A lone tryptophan is the landmark of this site: a broad aromatic side chain on a helix of the target, with mostly greasy neighbors on one side and charged residues close by. The target is the Ans operon repressor protein from Lysinibacillus. The binder is a minibinder of 89 residues, built from three helices. All structures and binding outcomes here are computed; none has been measured.

Target sequence: MDILAQRLKKVRENIKKSKPEYTQSFVAKEIGVARTTYTAYENGTKMPPIDTLSNIAKLFDVSIDYLLGRTEKQNLTPQEEDADFQAFANNPELQKFYKELPYSKEEAVQRLRDIWEILKHEN

Starting design: SDDDEDDDDEEEEEEEFLAIVRLLILAIILLIIAIRNGDIEKIKLYLRIFKFLLKFIKEDEDDEDKKFVAEVLRALIRLAERALRELQQ

Modelled complex:
């Protein structure tokens, strides 16, 4: 029924696969609401206030836009605190190399296969 | 798959997979350099990146390319973990 409610439940249950403590009670405690209130969010019978929704998004490590159904992508990339990644991405030699990489899946995978075959034989 | 919206999801999945493969090509080289230099912090960084990327590979019995990329990621994770173990002896 409610995309927010569906995504709240789906994400919590996915996290629970690796962090079994992520029950509805645990999440409610972490975000500062009663358990029955959090259960109502997952059932779609109550809408979380914006502050609460922000806390849930932070706890689940997903974007608010994903929870609200504005995008199909969860928050997939490391955050901007990764200074080494930013220096890597902005390196002019790497930008040139990125530009020369294949733009089709088939060609990119074949290039990876070729590189991997060389590495497997290096011992 | 049962509708026209699968076309949009399929395109996004292909874009994500392509980006993973392109990033992985670069990250392999960077991991090898970090191991050669004994740079523990970069090895730990690349290990986190590999584990993160592996979460986005939907392995499918019929998709040999996704199976291969997942295999490469798992091998790199093992290599990075072994290197960290050896450098910390």
């Amino acid at each position: 029924m409610d995309i927010l409610a569906q995504r709240l439940k789906k994400v919590r249950e996915n996290i629970k696969k690796s962090k079994p403590e992520y029950t509805q009670s645990f999440v409610a405690k972490e975000i500062g609401v009663a358990r029955t209130t959090y259960t109502a969010y997952e059932n779609g019978t109550k809408m979380p206030p914006i502050d609460t929704l922000s806390n849930i998004a932070k706890l689940f490590d997903v974007s608010i836009d994903y929870l609200l159904g504005r995008t199909e992508k969860q928050n997939l990339t490391p955050q901007e605190e990764d200074a080494d990644f930013q220096a890597f991405a902005n390196n002019p030699e790497l930008q040139k190399f990125y530009k020369e990489l294949p733009y089709s899946k088939e060609e990119a995978v074949q290039r990876l296969r070729d590189i991997w075959e060389i590495l497997k034989h290096e011992n | 798959s049962d509708d026209d919206e699968d076309d949009d999801d399929e395109e996004e999945e292909e874009e994500e997979f392509l980006a993973i493969v392109r990033l992985l090509i670069l990250a392999i080289i960077l991991l090898i350099i970090a191991i050669r230099n004994g740079d523990i912090e970069k090895i730990k960084l690349y290990l986190r990146i590999f584990k993160f990327l592996l979460k986005f590979i939907k392995e499918d019995e019929d998709d040999e390319d996704k199976k291969f990329v997942a295999e490469v990621l798992r091998a790199l994770i093992r290599l990075a973990e072994r290197a960290l173990r050896e450098l910390q002896q």

The tryptophan is W116 of the target. In the starting design, binder helix 3 covers it with F68, V72, A75 and L76, while D65 forms a salt bridge with the target's R113. Binder helix 1 lies along a greasy groove lined by the target's F88, F97, L101, V109, L112 and I115. Binder helix 2 runs near an acidic edge that includes the target's E81, D82 and D84. Each design below is compared with the parent, the best design so far, and replaces it only by ranking better.

## Design 1: I32V

I32V ranks level with the parent, which stays. Position 32 is near the end of binder helix 1, where isoleucine packs against the target's L119. Valine is still greasy but smaller, and it only grazes L119. The binder also settles slightly differently. The lost contact was probably a minor one.

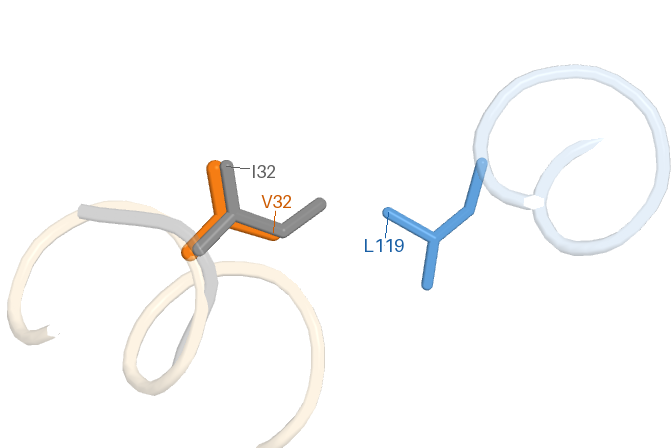
The I32V replacement beside the target's L119, with the old side chain in gray, the new one in orange and the target in blue. Dashes in these pictures mark polar contacts in a single prediction; the description keeps to bonds found in a majority of the models.

## Design 2: R22M

R22M is predicted to bind far more weakly, so the parent stays. In the parent, the side chain of R22, on helix 1, hydrogen-bonds to the backbone of the target's Y98, L101 and P102 and lies against L101 and Y103. The model finds no reliable placement for M22. A likely reason is that methionine, being uncharged and nonpolar, cannot replace those hydrogen bonds.

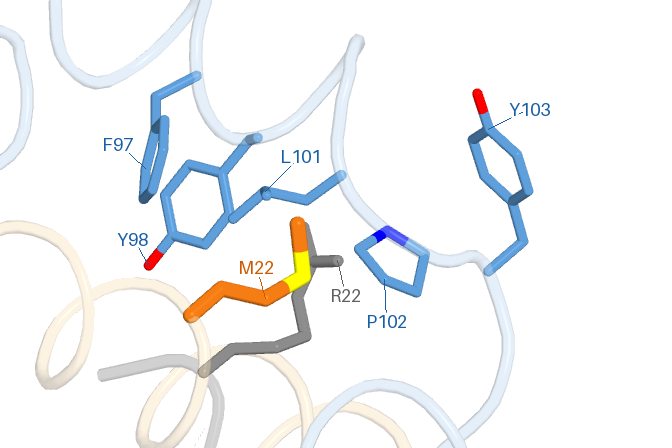
The R22M replacement near the target's F97, Y98, L101, P102 and Y103.

## Design 3: D4G + E14D

D4G + E14D makes no real difference to the predicted ranking, and the parent is kept. D4 sits in the loose leading segment and touches nothing on the target, and nor does G4. E14, at the start of helix 1, lies uncomfortably near the target's E106, a like charge; D14 instead forms a salt bridge with the target's K105. That apparent gain does not show in the outcome, and the contacts do not say why.

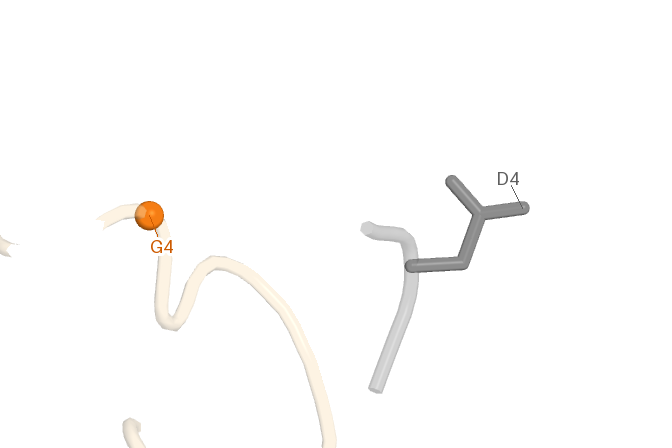
The D4G replacement, with no target residue close enough to be drawn.

## Design 4: L24I + L30R

L24I + L30R is expected to hurt, and the parent stays. Both leucines are on helix 1, L24 against the target's L112 and L30 against its F88. Neither new side chain is placed reliably. Arginine's charge probably suits the greasy surroundings of F88 poorly, but the two replacements were made together, so the blame cannot be divided.

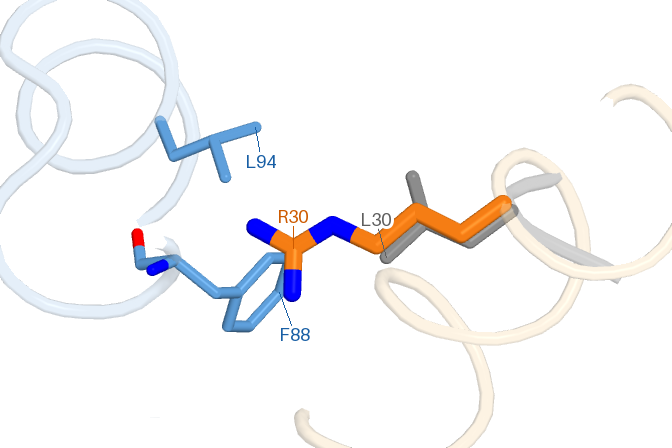
The L30R replacement near the target's F88 and L94.

## Design 5: L45S

L45S is expected neither to help nor to hurt, so the parent stays. L45, on helix 2, has only a marginal contact with the target's D84, and S45 has much the same. The binder shifts a little and its Y46 now rests on D84. With so little contact to lose, a neutral result is unsurprising.

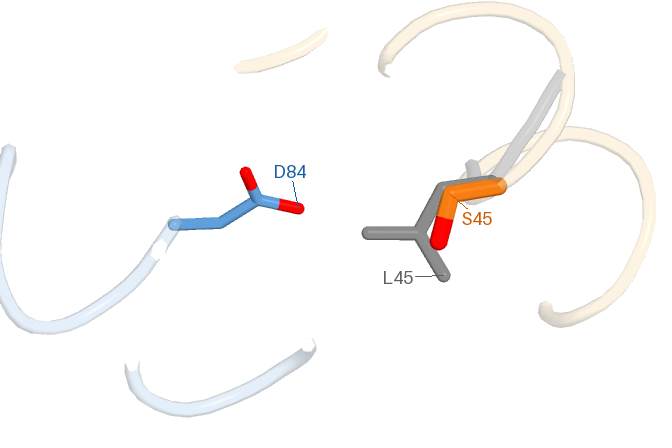
The L45S replacement beside the target's D84.

## Design 6: F52Y

F52Y is predicted to bind more tightly and becomes the parent. F52, on helix 2, has no lasting contact with the target, whereas Y52 packs against the target's E81 and F85. Tyrosine plausibly suits this spot because it is both aromatic and polar, next to an aromatic and an acid. Elsewhere L23 gains F88 and I25 gains A108, while L26 gives up F88.

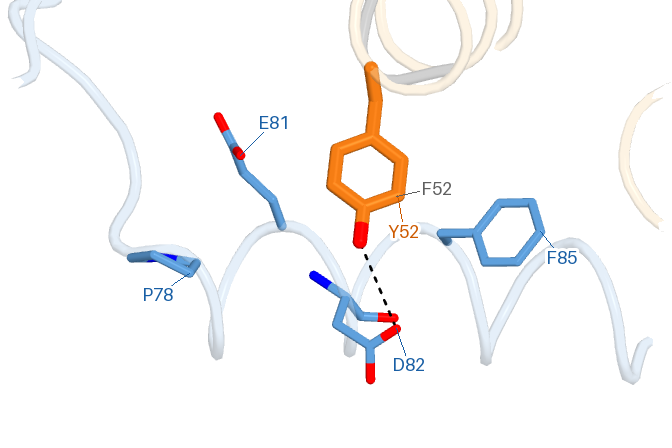
The F52Y replacement near the target's P78, E81, D82 and F85.

## Design 7: I25G + I28V

I25G + I28V is expected to be a far weaker binder, and F52Y remains the parent. I25 sits in the middle of the helix 1 groove, against the target's L101, A108, R111, L112 and I115; I28 lies against W116 and L119. Neither new residue is placed with confidence. Glycine has no side chain to fill the space I25 leaves, a likely cause, though the pair was not separated.

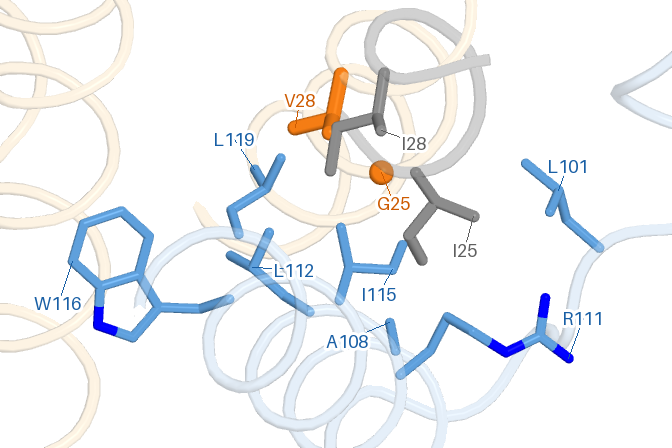
The I25G and I28V replacements near the target's L101, A108, R111, L112, I115, W116 and L119.

## Design 8: K44R

K44R ranks about even with the parent, which stays. Position 44, on helix 2, has no lasting contact with the target as either lysine or arginine, and the positive charge is kept. I25 loses its contact with A108, without visible cost.

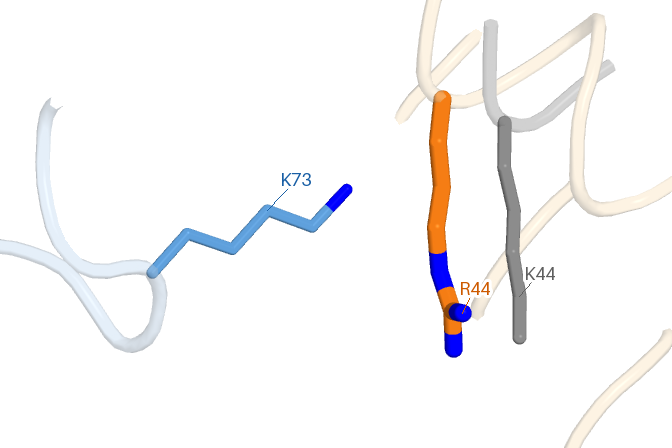
The K44R replacement near the target's K73.

## Design 9: L23W

L23W ranks better and becomes the parent, now carrying F52Y + L23W. L23, on helix 1, packs against the target's F85 and F88. W23 keeps both and adds A89 and Y98. The larger aromatic surface probably suits this aromatic patch.

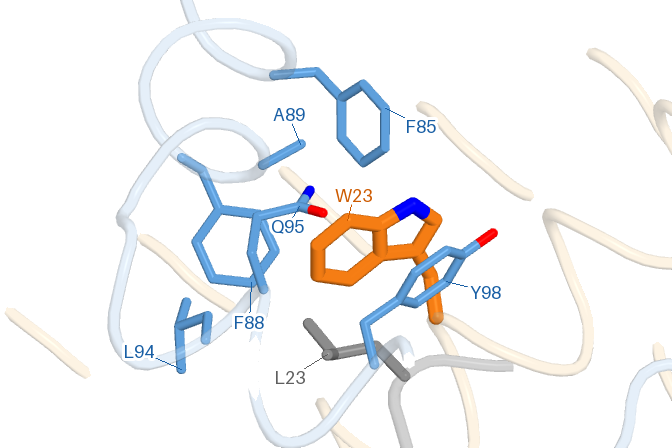
The L23W replacement near the target's F85, F88, A89, L94, Q95 and Y98.

## Design 10: E14D

E14D, now tried alone, leaves the predicted ranking essentially where it was, so the parent stays. In this parent E14 already forms a salt bridge with the target's K105, and D14 forms it too. The negative charge seems to matter more than the length of the side chain.

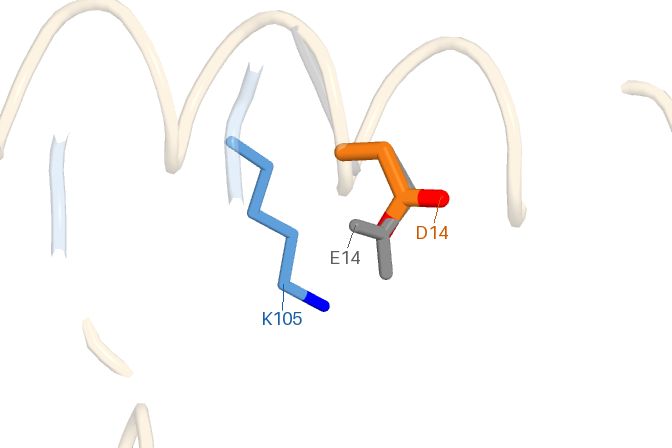
The E14D replacement beside the target's K105.

## Design 11: W23F + D65Q

W23F + D65Q is predicted to bind more weakly, and the parent stays. F23 keeps the target's F85 and F88 but loses A89 and Y98. On helix 3, Q65 still touches V109 and gains a hydrogen bond to E106, but, being uncharged, it gives up D65's salt bridge with R113. Either loss could account for the result; the pair does not show which does.

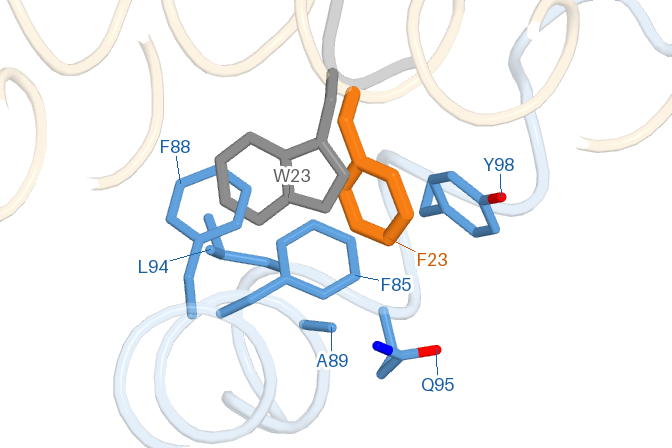
The W23F replacement near the target's F85, F88, A89, L94, Q95 and Y98.

## Design 12: L18I

L18I ranks worse, and the parent stays. L18, on helix 1, rests on the target's Y103; I18 touches Y103, S104 and K105, which looks like a gain. But the binder shifts: E14 loses its salt bridge with K105, and W23 trades F88 and A89 for the target's I50. Those losses may outweigh the local gain.

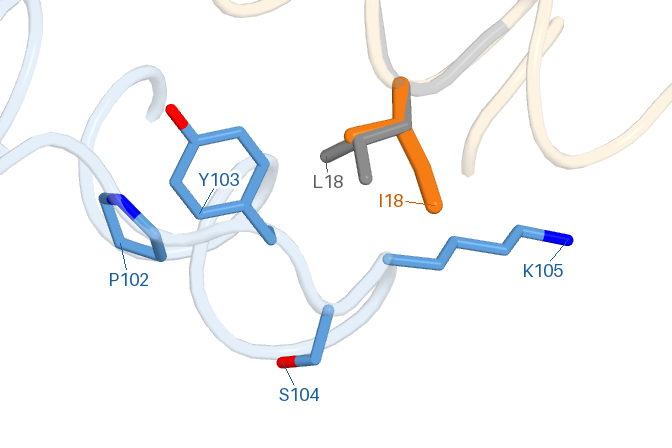
The L18I replacement near the target's P102, Y103, S104 and K105.

## Design 13: F17R + K44Y

F17R + K44Y is expected to be a weaker binder, so the parent stays. F17, on helix 1, packs against the target's K105 and V109, while R17 has no lasting contact. A positive charge near K105 is probably unwelcome. Y44 does find a partner, the target's own D65, but the pair still falls short.

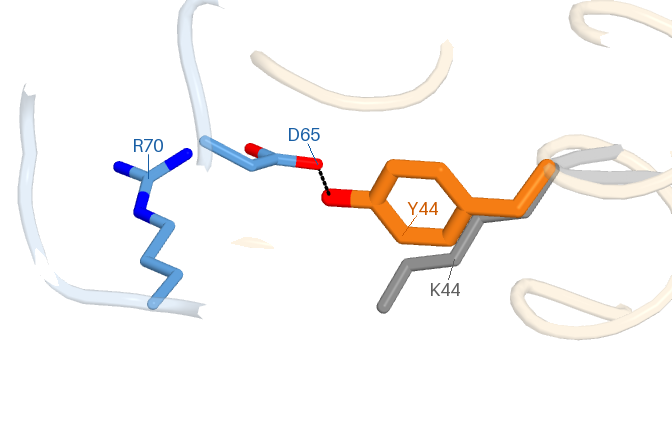
The K44Y replacement near the target's D65 and R70.

## Design 14: R48L

R48L is expected to hurt, and the parent stays. R48, on helix 2, forms a salt bridge with the target's D84, which an uncharged leucine cannot do. The binder also shifts, costing E14 its salt bridge with K105 and W23 its contact with A89, so the damage is not purely local.

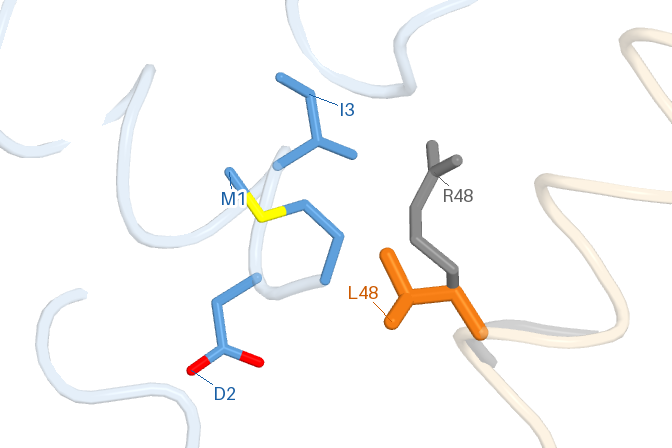
The R48L replacement near the target's M1, D2 and I3.

## Design 15: L26I + R48F

L26I + R48F ranks far worse, and the parent stays. On helix 1, I26 keeps the target's F97 and L101 and adds F88 and Y98. F48 loses the salt bridge with D84 and lies against the target's L68 instead. Since R48L also did poorly, losing the charge at 48 is the likelier fault, though this pair alone cannot prove it.

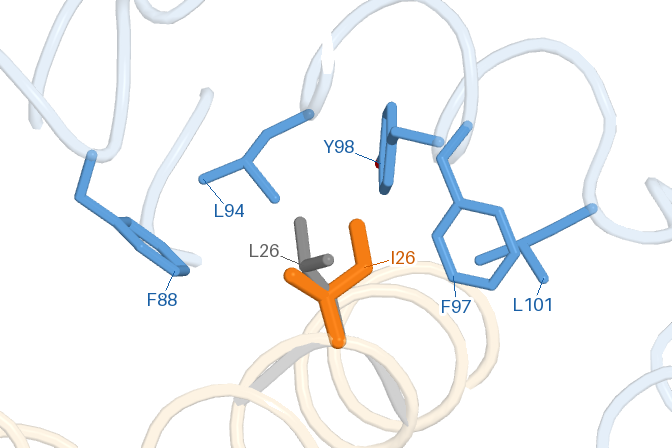
The L26I replacement near the target's F88, L94, F97, Y98 and L101.

## Design 16: L26I + K44R

L26I + K44R is expected to help and becomes the parent, joining F52Y and L23W. I26 holds the target's F97 and L101 and adds Y98, while R44, like K44, touches nothing lasting. R22 loses its hydrogen bond to Y98. K44R was neutral in an earlier parent, which points to L26I as the source of the gain without settling it.

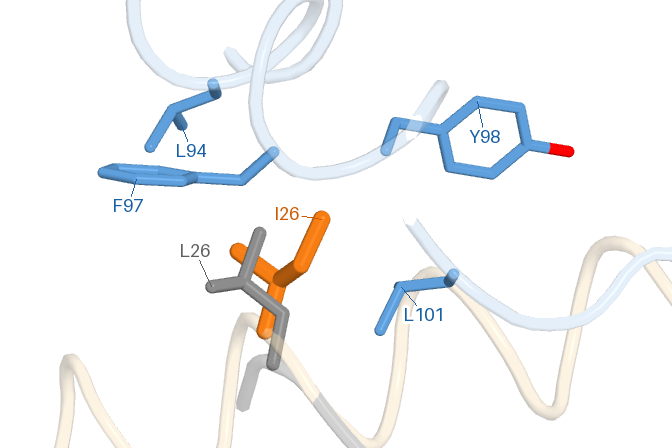
The L26I replacement near the target's L94, F97, Y98 and L101.

## Design 17: V21Y + A27V

V21Y + A27V is predicted to bind far more weakly, so the parent stays. V21, on helix 1, packs against the target's A108, V109 and L112; Y21 loses L112. V27 gains a contact with F88, yet E14 loses its salt bridge with K105 and I25 loses L101. Tyrosine may be too large for position 21, but the two replacements were not tested apart.

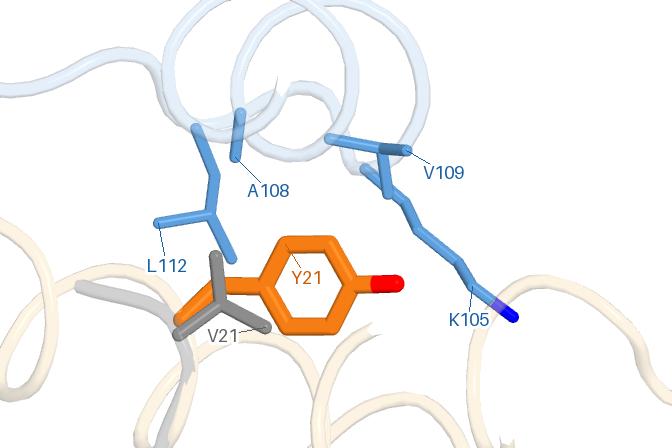
The V21Y replacement near the target's K105, A108, V109 and L112.

## Design 18: E14D

E14D again gives no meaningful change in predicted rank, and the parent stays. Aspartate and glutamate both form the salt bridge with the target's K105, so either acid appears to serve.

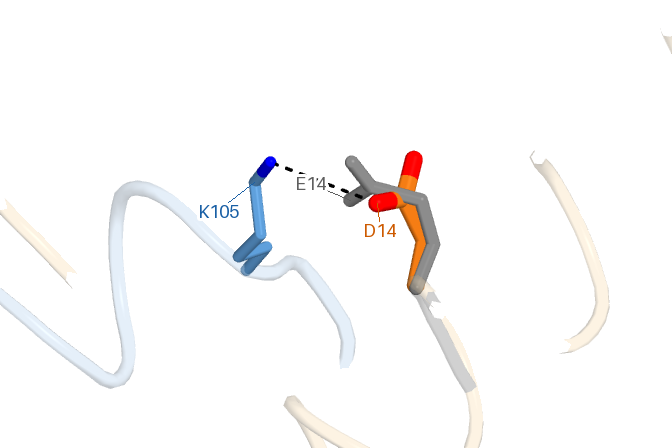
The E14D replacement beside the target's K105.

## The best design and what the target wants

The best design overall carries F52Y, L23W, L26I and K44R, and is predicted to bind far more tightly than the starting design.

Final design: SDDDEDDDDEEEEEEEFLAIVRWLIIAIILLIIAIRNGDIEKIRLYLRIFKYLLKFIKEDEDDEDKKFVAEVLRALIRLAERALRELQQ

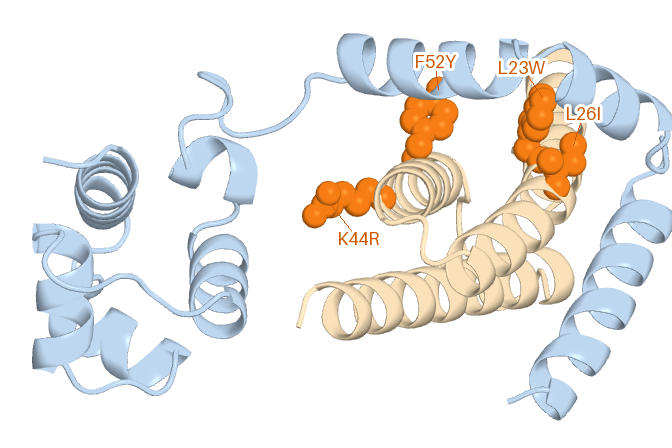
The whole final complex, with the target in pale blue, the binder in pale orange and the side chains that differ from the start as orange spheres.

The predictions favor a greasy helix 1 with one well-placed arginine. R22 should stay, since its side chain bonds to the target's backbone at Y98, L101 and P102, and methionine there ranked far worse. Position 23 favors tryptophan over leucine, against F85, F88, A89, L94 and Y98. Position 18 favors leucine over isoleucine. Position 26 seems to accept isoleucine, probably with benefit. I25, V21 and F17 fill the groove around L101, V109 and L112; glycine, tyrosine and arginine there all belonged to weaker designs, but always alongside a second replacement.

Along the acidic edge, helix 2 does best with polar or positive partners: Y52 near E81, D82 and F85, and R48 paired with D84. At position 14 an acid suits K105, and aspartate or glutamate will do. On helix 3, D65 pairs with R113 while F68, V72, A75 and L76 cover W116; of these only D65 was varied, and not alone.

What to avoid, then, is removing the charge at 22 or 48, and probably putting charge into the greasy groove or emptying its center. Positions with little contact, such as 32, 44 and 45, tolerate modest replacements but offer little by themselves.